# Tuning a minibinder against a TetR-type protein

The target is an HTH tetR-type domain-containing protein from Spirochaetia, or possibly one domain of it.

Target sequence: MNIPSEVSLRDPDITRKCILDAALKLFSQKGYHGTNVPDVAQEAAVGAGSIYRHFEDKQGLVNALYREWKEKFRKEIMIPMPDMNLSFRDQFLELWGRLWRFYRTNPNATVFLDVHAHGDYLRAECRELALRFEEDLQQWIKAGQQEKVLTNAPPFQLIAMVYGSFLGLVKQEQAGRPLKAGEIERSGDLAWRILEP

Starting minibinder: DDESRKQSVLSSLYFALWMLQYLLRRADRSGDSDSDRGIRQIREALNALREFARRYFRNDDDDDDVDRLLSQVRSFLREIV

Predicted complex (target, then binder):
Amino acid sequence: MNIPSEVSLRDPDITRKCILDAALKLFSQKGYHGTNVPDVAQEAAVGAGSIYRHFEDKQGLVNALYREWKEKFRKEIMIPMPDMNLSFRDQFLELWGRLWRFYRTNPNATVFLDVHAHGDYLRAECRELALRFEEDLQQWIKAGQQEKVLTNAPPFQLIAMVYGSFLGLVKQEQAGRPLKAGEIERSGDLAWRILEP
Amino acid sequence: DDESRKQSVLSSLYFALWMLQYLLRRADRSGDSDSDRGIRQIREALNALREFARRYFRNDDDDDDVDRLLSQVRSFLREIV
């Protein structure tokens, strides 16, 4: 009895992971509208029916992918929070380092989360998850503003400028200008100047 | 599904607990009285979150109860931060 090796020997969890890994690659490279289920099936080496069984459709697939990576991103950036005895500057520099470690480990996820952050195909659960994460960051900023160690600009603007600077450096690195560890540290010092009073 | 939900609850709990503890430390540095109504409310929210976290990790509580508590604590934090 000979069962096709790709189908019969796969754990459902392994198949789901293969689909999500393929989807991550394609959605990060081509966006939502440039990706279709047959392409993901081919990349994952599974039948398209398997994707429909796990995720229902392309929208379900991208929403599952976004939810899982946004939660992982949130966890790796904010859990545990930096020691509250550190200055806000040192807490920030630790969070900045975590951003770079996340990117180095998960470059496609970093791009994917940015490209899809405002997609109209994201369902309420994904949008609420993103809003809760931003709210936590705003509360951290507001706490530093109350201690007069962060500038009084609107917290959403500060978040956008800091994260935008990180993404700008990611784009430079992907264009063939990689940053070394010392350069990453110096970039955190520069990004901190966005937040300081 | 169950593991993913547990991770989401943990993330929300970690930040809420951190923020409440931070607010208490700030009040301590300012010399504010423990009898202050606002400080008592922060301490009560912290204790409630810790108690529900212990019960949740023992699988004693319904997931809906934890979500409701987290929503209430988030609303409280929005008002005081």
């Amino acid at each position: 009895m000979n069962i096709p090796s790709e189908v019969s020997l796969r754990d459902p969890d392994i198949t789901r992971k293969c689909i999500l890994d393929a989807a991550l690659k394609l959605f990060s490279q081509k966006g939502y509208h440039g990706t279709n289920v047959p392409d993901v099936a081919q990349e994952a080496a599974v039948g398209a029916g398997s994707i429909y069984r796990h995720f229902e459709d392309k929208q379900g697939l991208v929403n599952a992918l976004y939810r899982e990576w946004k939660e992982k991103f949130r966890k790796e950036i904010m859990i545990p929070m930096p020691d509250m005895n550190l200055s806000f500057r040192d807490q920030f520099l630790e969070l900045w380092g975590r951003l770079w470690r996340f990117y180095r480990t998960n470059p496609n996820a970093t791009v994917f989360l940015d490209v899809h952050a405002h997609g109209d195909y994201l369902r309420a659960e994904c949008r609420e998850l993103a809003l809760r994460f931003e709210e936590d960051l705003q509360q951290w900023i507001k706490a530093g503003q109350q201690e007069k160690v962060l500038t009084n600009a609107p917290p959403f603007q500060l978040i956008a400028m800091v994260y935008g600077s990180f993404l700008g450096l990611v784009k430079q690195e992907q264009a063939g200008r990689p940053l070394k560890a010392g350069e990453i540290e110096r970039s955190g010092d520069l990004a901190w100047r966005i937040l300081e009073p | 599904d169950d593991e993913s939900r547990k991770q989401s609850v943990l993330s929300s709990l970690y930040f809420a607990l951190w923020m409440l503890q931070y607010l208490l430390r700030r009040a301590d540095r300012s010399g504010d009285s423990d009898s202050d109504r606002g400080i008592r409310q922060i301490r009560e929210a912290l204790n409630a979150l810790r108690e529900f976290a212990r019960r949740y990790f023992r699988n004693d509580d319904d997931d809906d109860d934890v979500d409701r508590l987290l929503s209430q604590v988030r609303s409280f934090l929005r008002e005081i931060v």

The site is mostly helical. Target Met78, Ile79, Met81, Met84, Phe88, Trp140 and Ala143 form a hydrophobic stretch, with Glu71, Arg74 and Lys75 at one end and Gln146 and Glu147 at the other. The 81-residue binder lays its first helix along it.

Every structure and outcome described here comes from computational prediction, with nothing measured. Each design is made from the current lead and compared with it, beginning with the starting sequence. Mutations always refer to the binder.

## 1. Phe15Leu and Leu77Phe

Binder Phe15 rests against target Met78, Met81, Asp136 and Gln139, while Leu77, in the third helix, only grazes target Gln139. The design comes out far behind in the prediction, with no reliable binding pose. Leucine may be too small to replace the ring, but the added bulk at 77 could also be responsible.

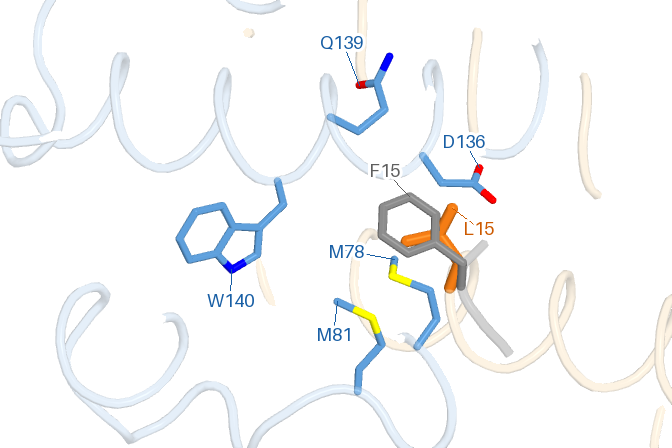
Phe15Leu beside target Met78, Met81, Asp136, Gln139 and Trp140, with the old side chain gray, the new one orange and target residues blue. In every panel, a dashed line is a polar contact in that particular model; the discussion ignores those that don't recur across predictions.

## 2. Ser8Arg and Phe15Gln

Binder Ser8 lies at the edge of contact with target Glu71 and Arg74, and Phe15 is again the ring against the target's methionines. The prediction puts this pair behind. Arg8 forms salt bridges with target Glu71 and Glu125 but approaches the like-charged Arg132. Gln15 keeps target Met81 and Asp136 while losing Met78 and Gln139. Either charge repulsion or the poorer hydrophobic cover could outweigh the new bridges.

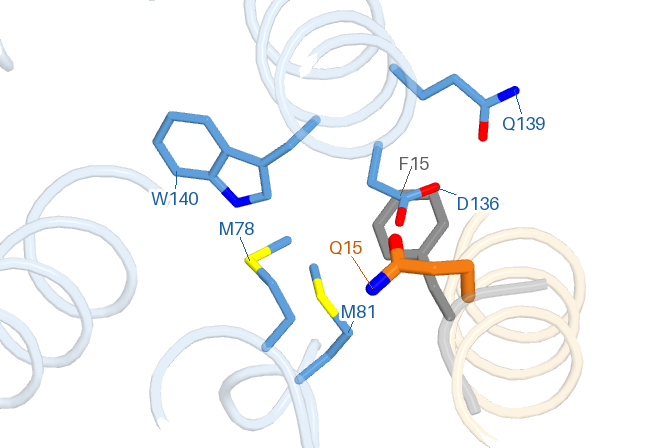
Phe15Gln with target Met78, Met81, Asp136, Gln139 and Trp140.

## 3. Gln7Glu and Ser11Asp

Binder Gln7 hydrogen-bonds to target Lys75, and Ser11 sits against target Arg74. This design also falls behind. Both new acids pair with target Lys75, but Asp11 lies close to target Glu71. Because this patch carries both charges, an added acid probably meets repulsion along with attraction.

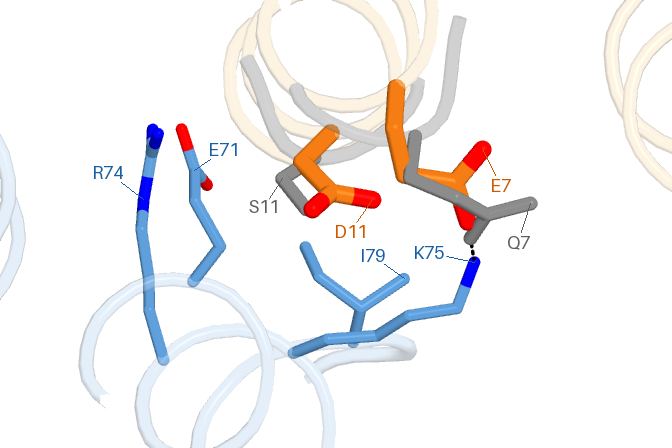
Ser11Asp and Gln7Glu among target Glu71, Arg74, Lys75 and Ile79.

## 4. Tyr22Phe

Binder Tyr22 contacts target Met84, Phe88 and Ala143 and hydrogen-bonds to Glu147. Removing its hydroxyl leaves the design behind in the prediction. Phe22 touches target Phe88, Ala143 and Glu147, but the hydrogen bond and the Met84 contact are gone. In this setting, the ring seems to gain too little to cover those losses.

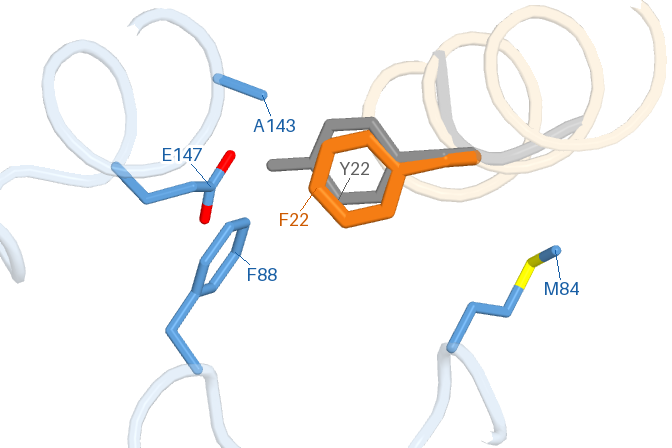
Tyr22Phe with target Met84, Phe88, Ala143 and Glu147.

## 5. Gln7Asp, Leu10Gly and Met19Glu

Binder Gln7 bonds to target Lys75, Leu10 has no stable partner, and Met19 leans on target Gln139. The trio comes out far behind, and the complex cannot be modelled with confidence. Glycine may weaken the binding helix, and the acids may be poorly accommodated, but these effects cannot be separated.

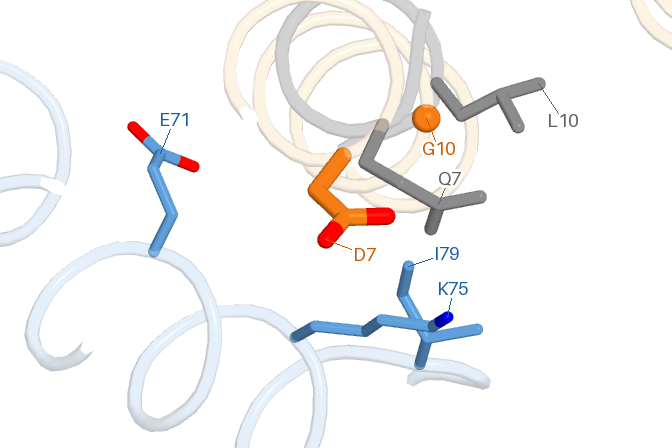
Gln7Asp and Leu10Gly near target Glu71, Lys75 and Ile79.

## 6. Gln7Ile

Binder Gln7, the hydrogen-bond partner of target Lys75, becomes a branched hydrocarbon. The design comes out ahead in the prediction and is now the current lead.

Ile7 lies against target Glu71 and Lys75. Charged side chains have nonpolar stems, and covering these may be worth more than an exposed hydrogen bond. Contacts also shift along the helix: binder Leu10 reaches target Ile79, and binder Trp18 gains target Phe88 and a hydrogen bond to Gln91, although binder Tyr22 and Arg26 give up some contacts.

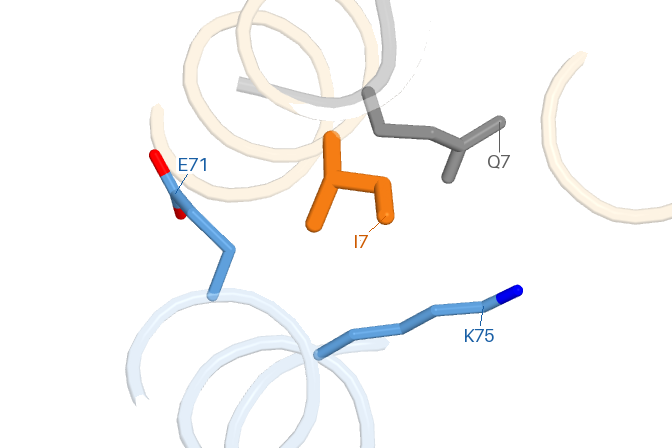
Gln7Ile with target Glu71 and Lys75.

## 7. Arg26His

In the current lead, binder Arg26 rests on target Gln146. With histidine there, the design drops far behind. His26 touches target Glu147 instead, and binder Trp18 loses target Phe88, Gln91 and Ala143. Histidine is shorter and mostly uncharged, so it may suit this acidic end less well, though the local contacts hardly explain so large a fall.

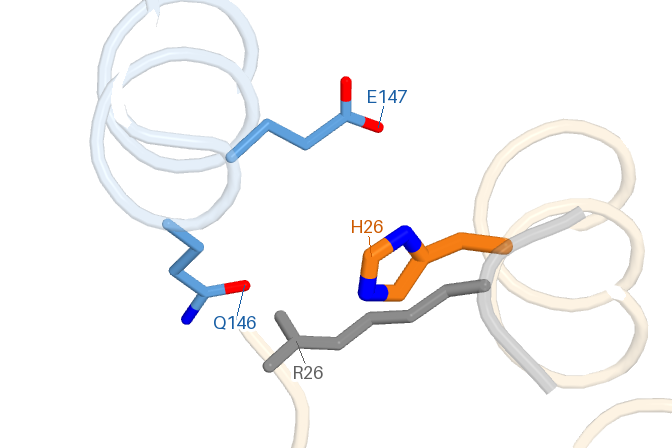
Arg26His with target Gln146 and Glu147.

## 8. Tyr22Ile

Binder Tyr22 now packs against target Met84, Ala143 and Glu147, hydrogen-bonding to Glu147 and the Ala143 backbone. Isoleucine comes out far behind, without a dependable pose. Hydrophobicity alone appears insufficient here, perhaps because a short, branched side chain cannot span the surface that a ring covers.

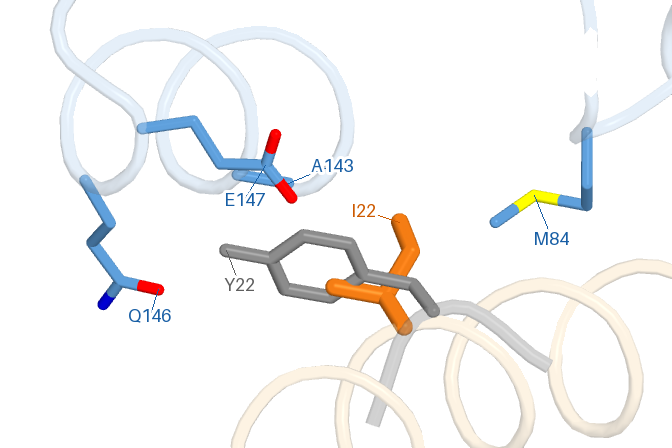
Tyr22Ile with target Met84, Ala143, Gln146 and Glu147.

## 9. Ile7Glu

Binder Ile7, which covers target Glu71 and Lys75, is exchanged for an acid. The prediction places the result behind the current lead. Glu7 touches only target Lys75, with no salt bridge, and binder Trp18 loses target Phe88 and Gln91. This supports the idea that nonpolar packing serves position 7 better than an opposite charge.

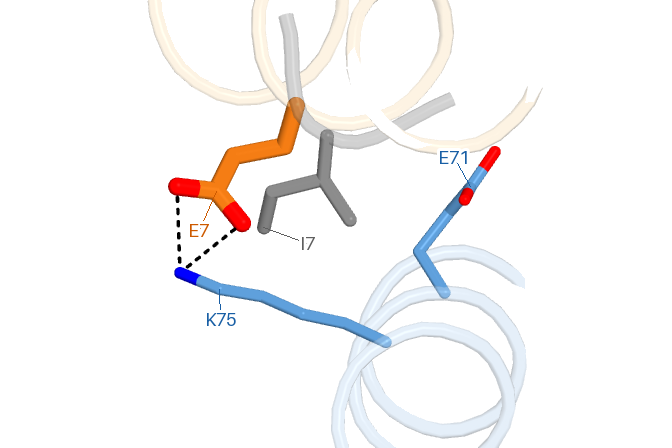
Ile7Glu with target Glu71 and Lys75.

## 10. Ser4Leu, Ser11Ala and Arg68Ala

Binder Ser4 touches target Arg67, Ser11 fits against target Arg74 and Ile79, and Arg68, in the third helix, rests on target Pro80. Together the mutations come out far behind and yield no trustworthy pose. Trimming positions 11 and 68 may remove useful support, but no single mutation can be blamed.

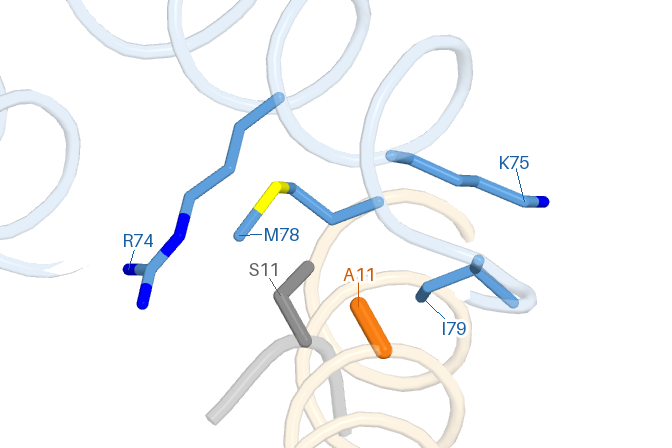
Ser11Ala, laid onto the earlier design's pose, with target Arg74, Lys75, Met78 and Ile79.

## 11. Ile7Pro and Trp18Tyr

Binder Ile7 packs against target Glu71 and Lys75. Binder Trp18 nestles among target Met81, Met84, Phe88, Trp140 and Ala143 and hydrogen-bonds to Gln91. The pair ends up behind. Pro7 merely brushes target Glu71, while Tyr18 keeps the Gln91 bond but misses Phe88 and Ala143. The smaller ring probably fills the pocket less completely, and proline may also disturb the helix.

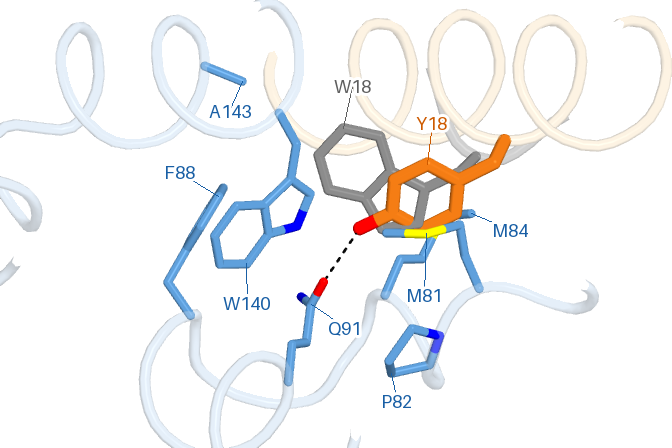
Trp18Tyr among target Met81, Pro82, Met84, Phe88, Gln91, Trp140 and Ala143.

## 12. Ile7Val, Arg25Thr and Arg26Lys

Binder Ile7 meets target Glu71 and Lys75, Arg25 hydrogen-bonds to target Asn85, and Arg26 lies on target Gln146. The prediction leaves this design far behind. Val7 has no lasting contact, Thr25 scarcely reaches target Met84, and Lys26 scarcely reaches target Glu147. Each replacement is shorter, so lost reach at both ends of the interface is a likely cause.

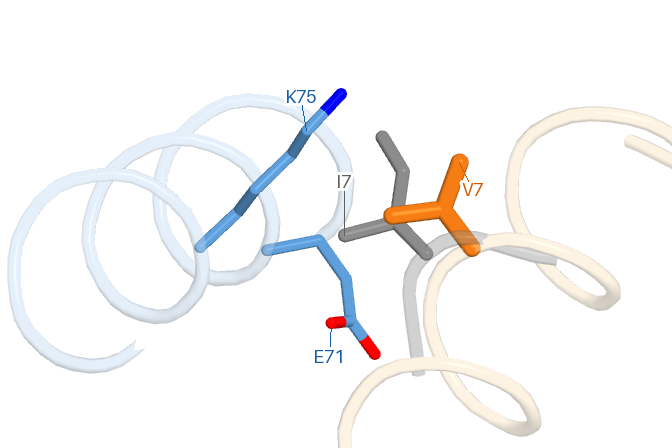
Ile7Val with target Glu71 and Lys75.

## 13. Asp1Ser, Ser12Asp and Arg54Ser

Binder Asp1 grazes target Arg67, Ser12 hydrogen-bonds to target Arg74, and Arg54, in the second helix, makes no regular contact. This combination comes out behind. Asp12 forms salt bridges with target Arg74 and Arg132, and neither new serine engages the target. Meanwhile, binder Leu10 and Ser11 lose target Ile79, and binder Trp18 loses target Phe88. The bridges may come at the cost of how the helix sits.

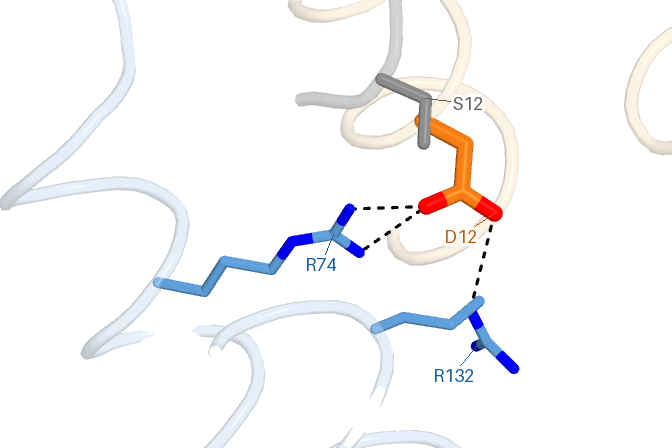
Ser12Asp with target Arg74 and Arg132.

## 14. Asp1Leu, Ser8Ala and Tyr14Phe

Binder Asp1 lightly touches target Arg67, Ser8 now hydrogen-bonds to target Glu71, and Tyr14 lies over target Ile79 and Pro80. The design lands far behind in the prediction. Leu1 finds no partner, Ala8 touches target Glu71 without the bond, and Phe14 keeps the tyrosine's contacts. Binder Trp18 again loses target Phe88 and Gln91. The missing hydrogen bonds may contribute, but the size of the drop is unexplained.

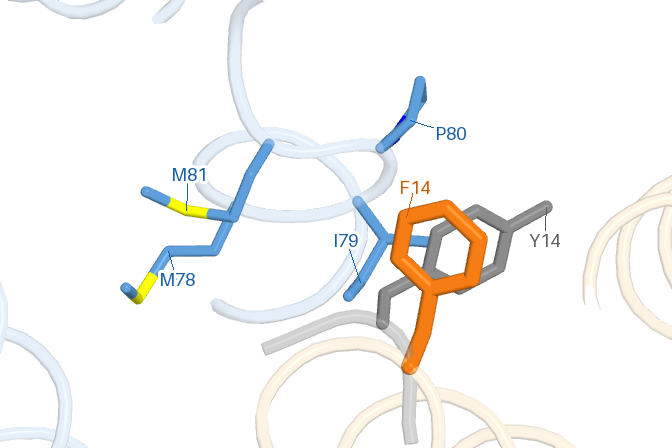
Tyr14Phe with target Met78, Ile79, Pro80 and Met81.

## 15. Ser8Gly and Tyr22Asp

Binder Ser8 bonds to target Glu71, and Tyr22 spans target Met84, Ala143 and Glu147. The result is far behind, with no convincing pose. Aspartate would remove the ring and bring a negative charge near target Glu147, while glycine could loosen the helix. Either may be enough.

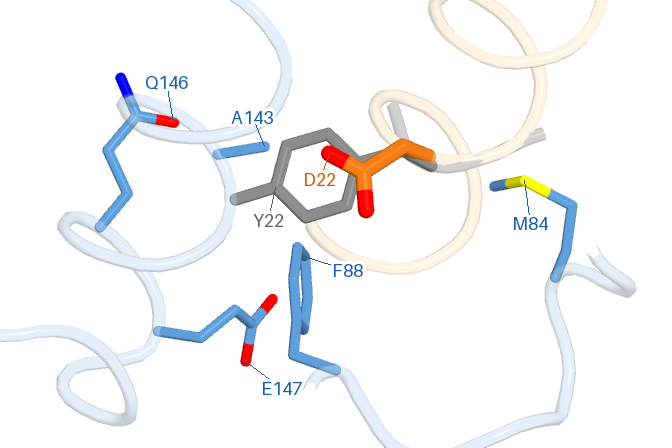
Tyr22Asp with target Met84, Phe88, Ala143, Gln146 and Glu147.

## 16. Met19Leu and Tyr22Phe

Binder Met19 now only skims target Gln139, and Tyr22 hydrogen-bonds to target Glu147 and the Ala143 backbone. The prediction puts this pair ahead, and both mutations enter the current lead.

Leu19 stays at the fringe of the interface. Phe22 gives up the hydrogen bonds but packs against target Met84, Ala143, Gln146 and Glu147. In design 4, the same mutation lost the Met84 contact and fell behind. Ile7, Leu19 or both may seat the ring differently here, so the benefit appears to depend on context.

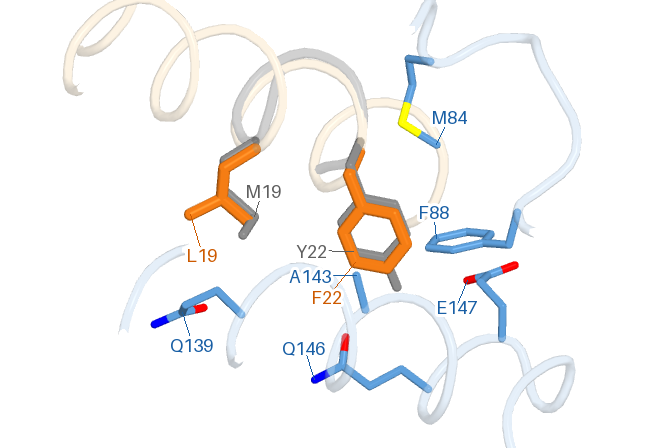
Tyr22Phe and Met19Leu with target Met84, Phe88, Gln139, Ala143, Gln146 and Glu147.

## 17. Ser4Leu, Arg54Ala and Val81Gln

Binder Ser4 makes glancing contact with target Arg67 and Glu71, while Arg54 and the terminal Val81 have no persistent partners. This design comes out ahead, and all three mutations are kept.

Leu4 packs against target Arg67 and Glu68, although binder Ile7 lets go of target Glu71. Ala54 and Gln81 remain unengaged. Leucine covering the stems of charged residues is a plausible explanation, but it is never tested alone, and it also appeared in design 10, which fell far behind with different companions.

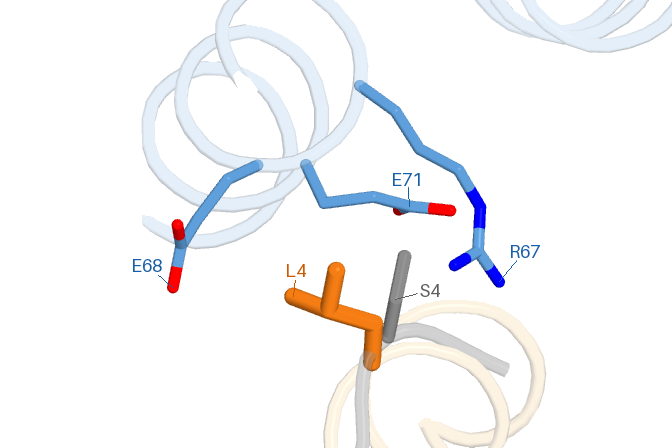
Ser4Leu with target Arg67, Glu68 and Glu71.

## The resulting binder

Design 17 is the best overall. It carries Ser4Leu, Gln7Ile, Met19Leu, Tyr22Phe, Arg54Ala and Val81Gln, has a confidently modelled interface, and comes out far ahead of the start in the prediction.

Final sequence: DDELRKISVLSSLYFALWLLQFLLRRADRSGDSDSDRGIRQIREALNALREFAARYFRNDDDDDDVDRLLSQVRSFLREIQ

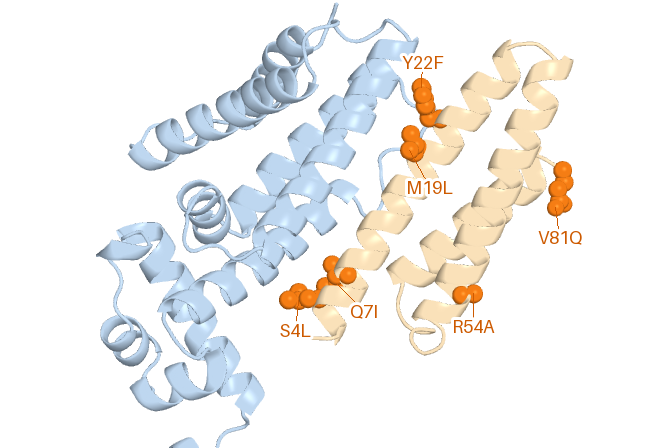
The final complex, with the target pale blue, the binder pale orange and side chains that differ from the start as orange spheres.

## What this target wants from a binder

The predictions favor a helix with a row of aromatic side chains along the hydrophobic stretch. Binder Tyr14 covers target Ile79 and Pro80, Phe15 meets target Met78 and Met81, and Trp18 reaches target Phe88, Gln91 and Trp140. Position 22 appears to need a ring against target Met84 and Ala143, with the choice of tyrosine or phenylalanine depending on the rest of the binder.

Near the start of the helix, they favor nonpolar side chains against the target's charged residues: isoleucine at binder position 7, which a single mutation supports, and less certainly leucine at 4. Serines remain at binder positions 8, 11 and 12, beside target Glu71 and Arg74. At the other end, long arginines at binder positions 25, 26 and 29 reach target Asn85 and Glu147.

The predictions disfavor glutamate at binder position 7, isoleucine at 22 and histidine at 26. Combined mutations also suggest avoiding smaller side chains at 15 and 18, glycine or proline in the binding helix, and new salt bridges that come at the expense of packing.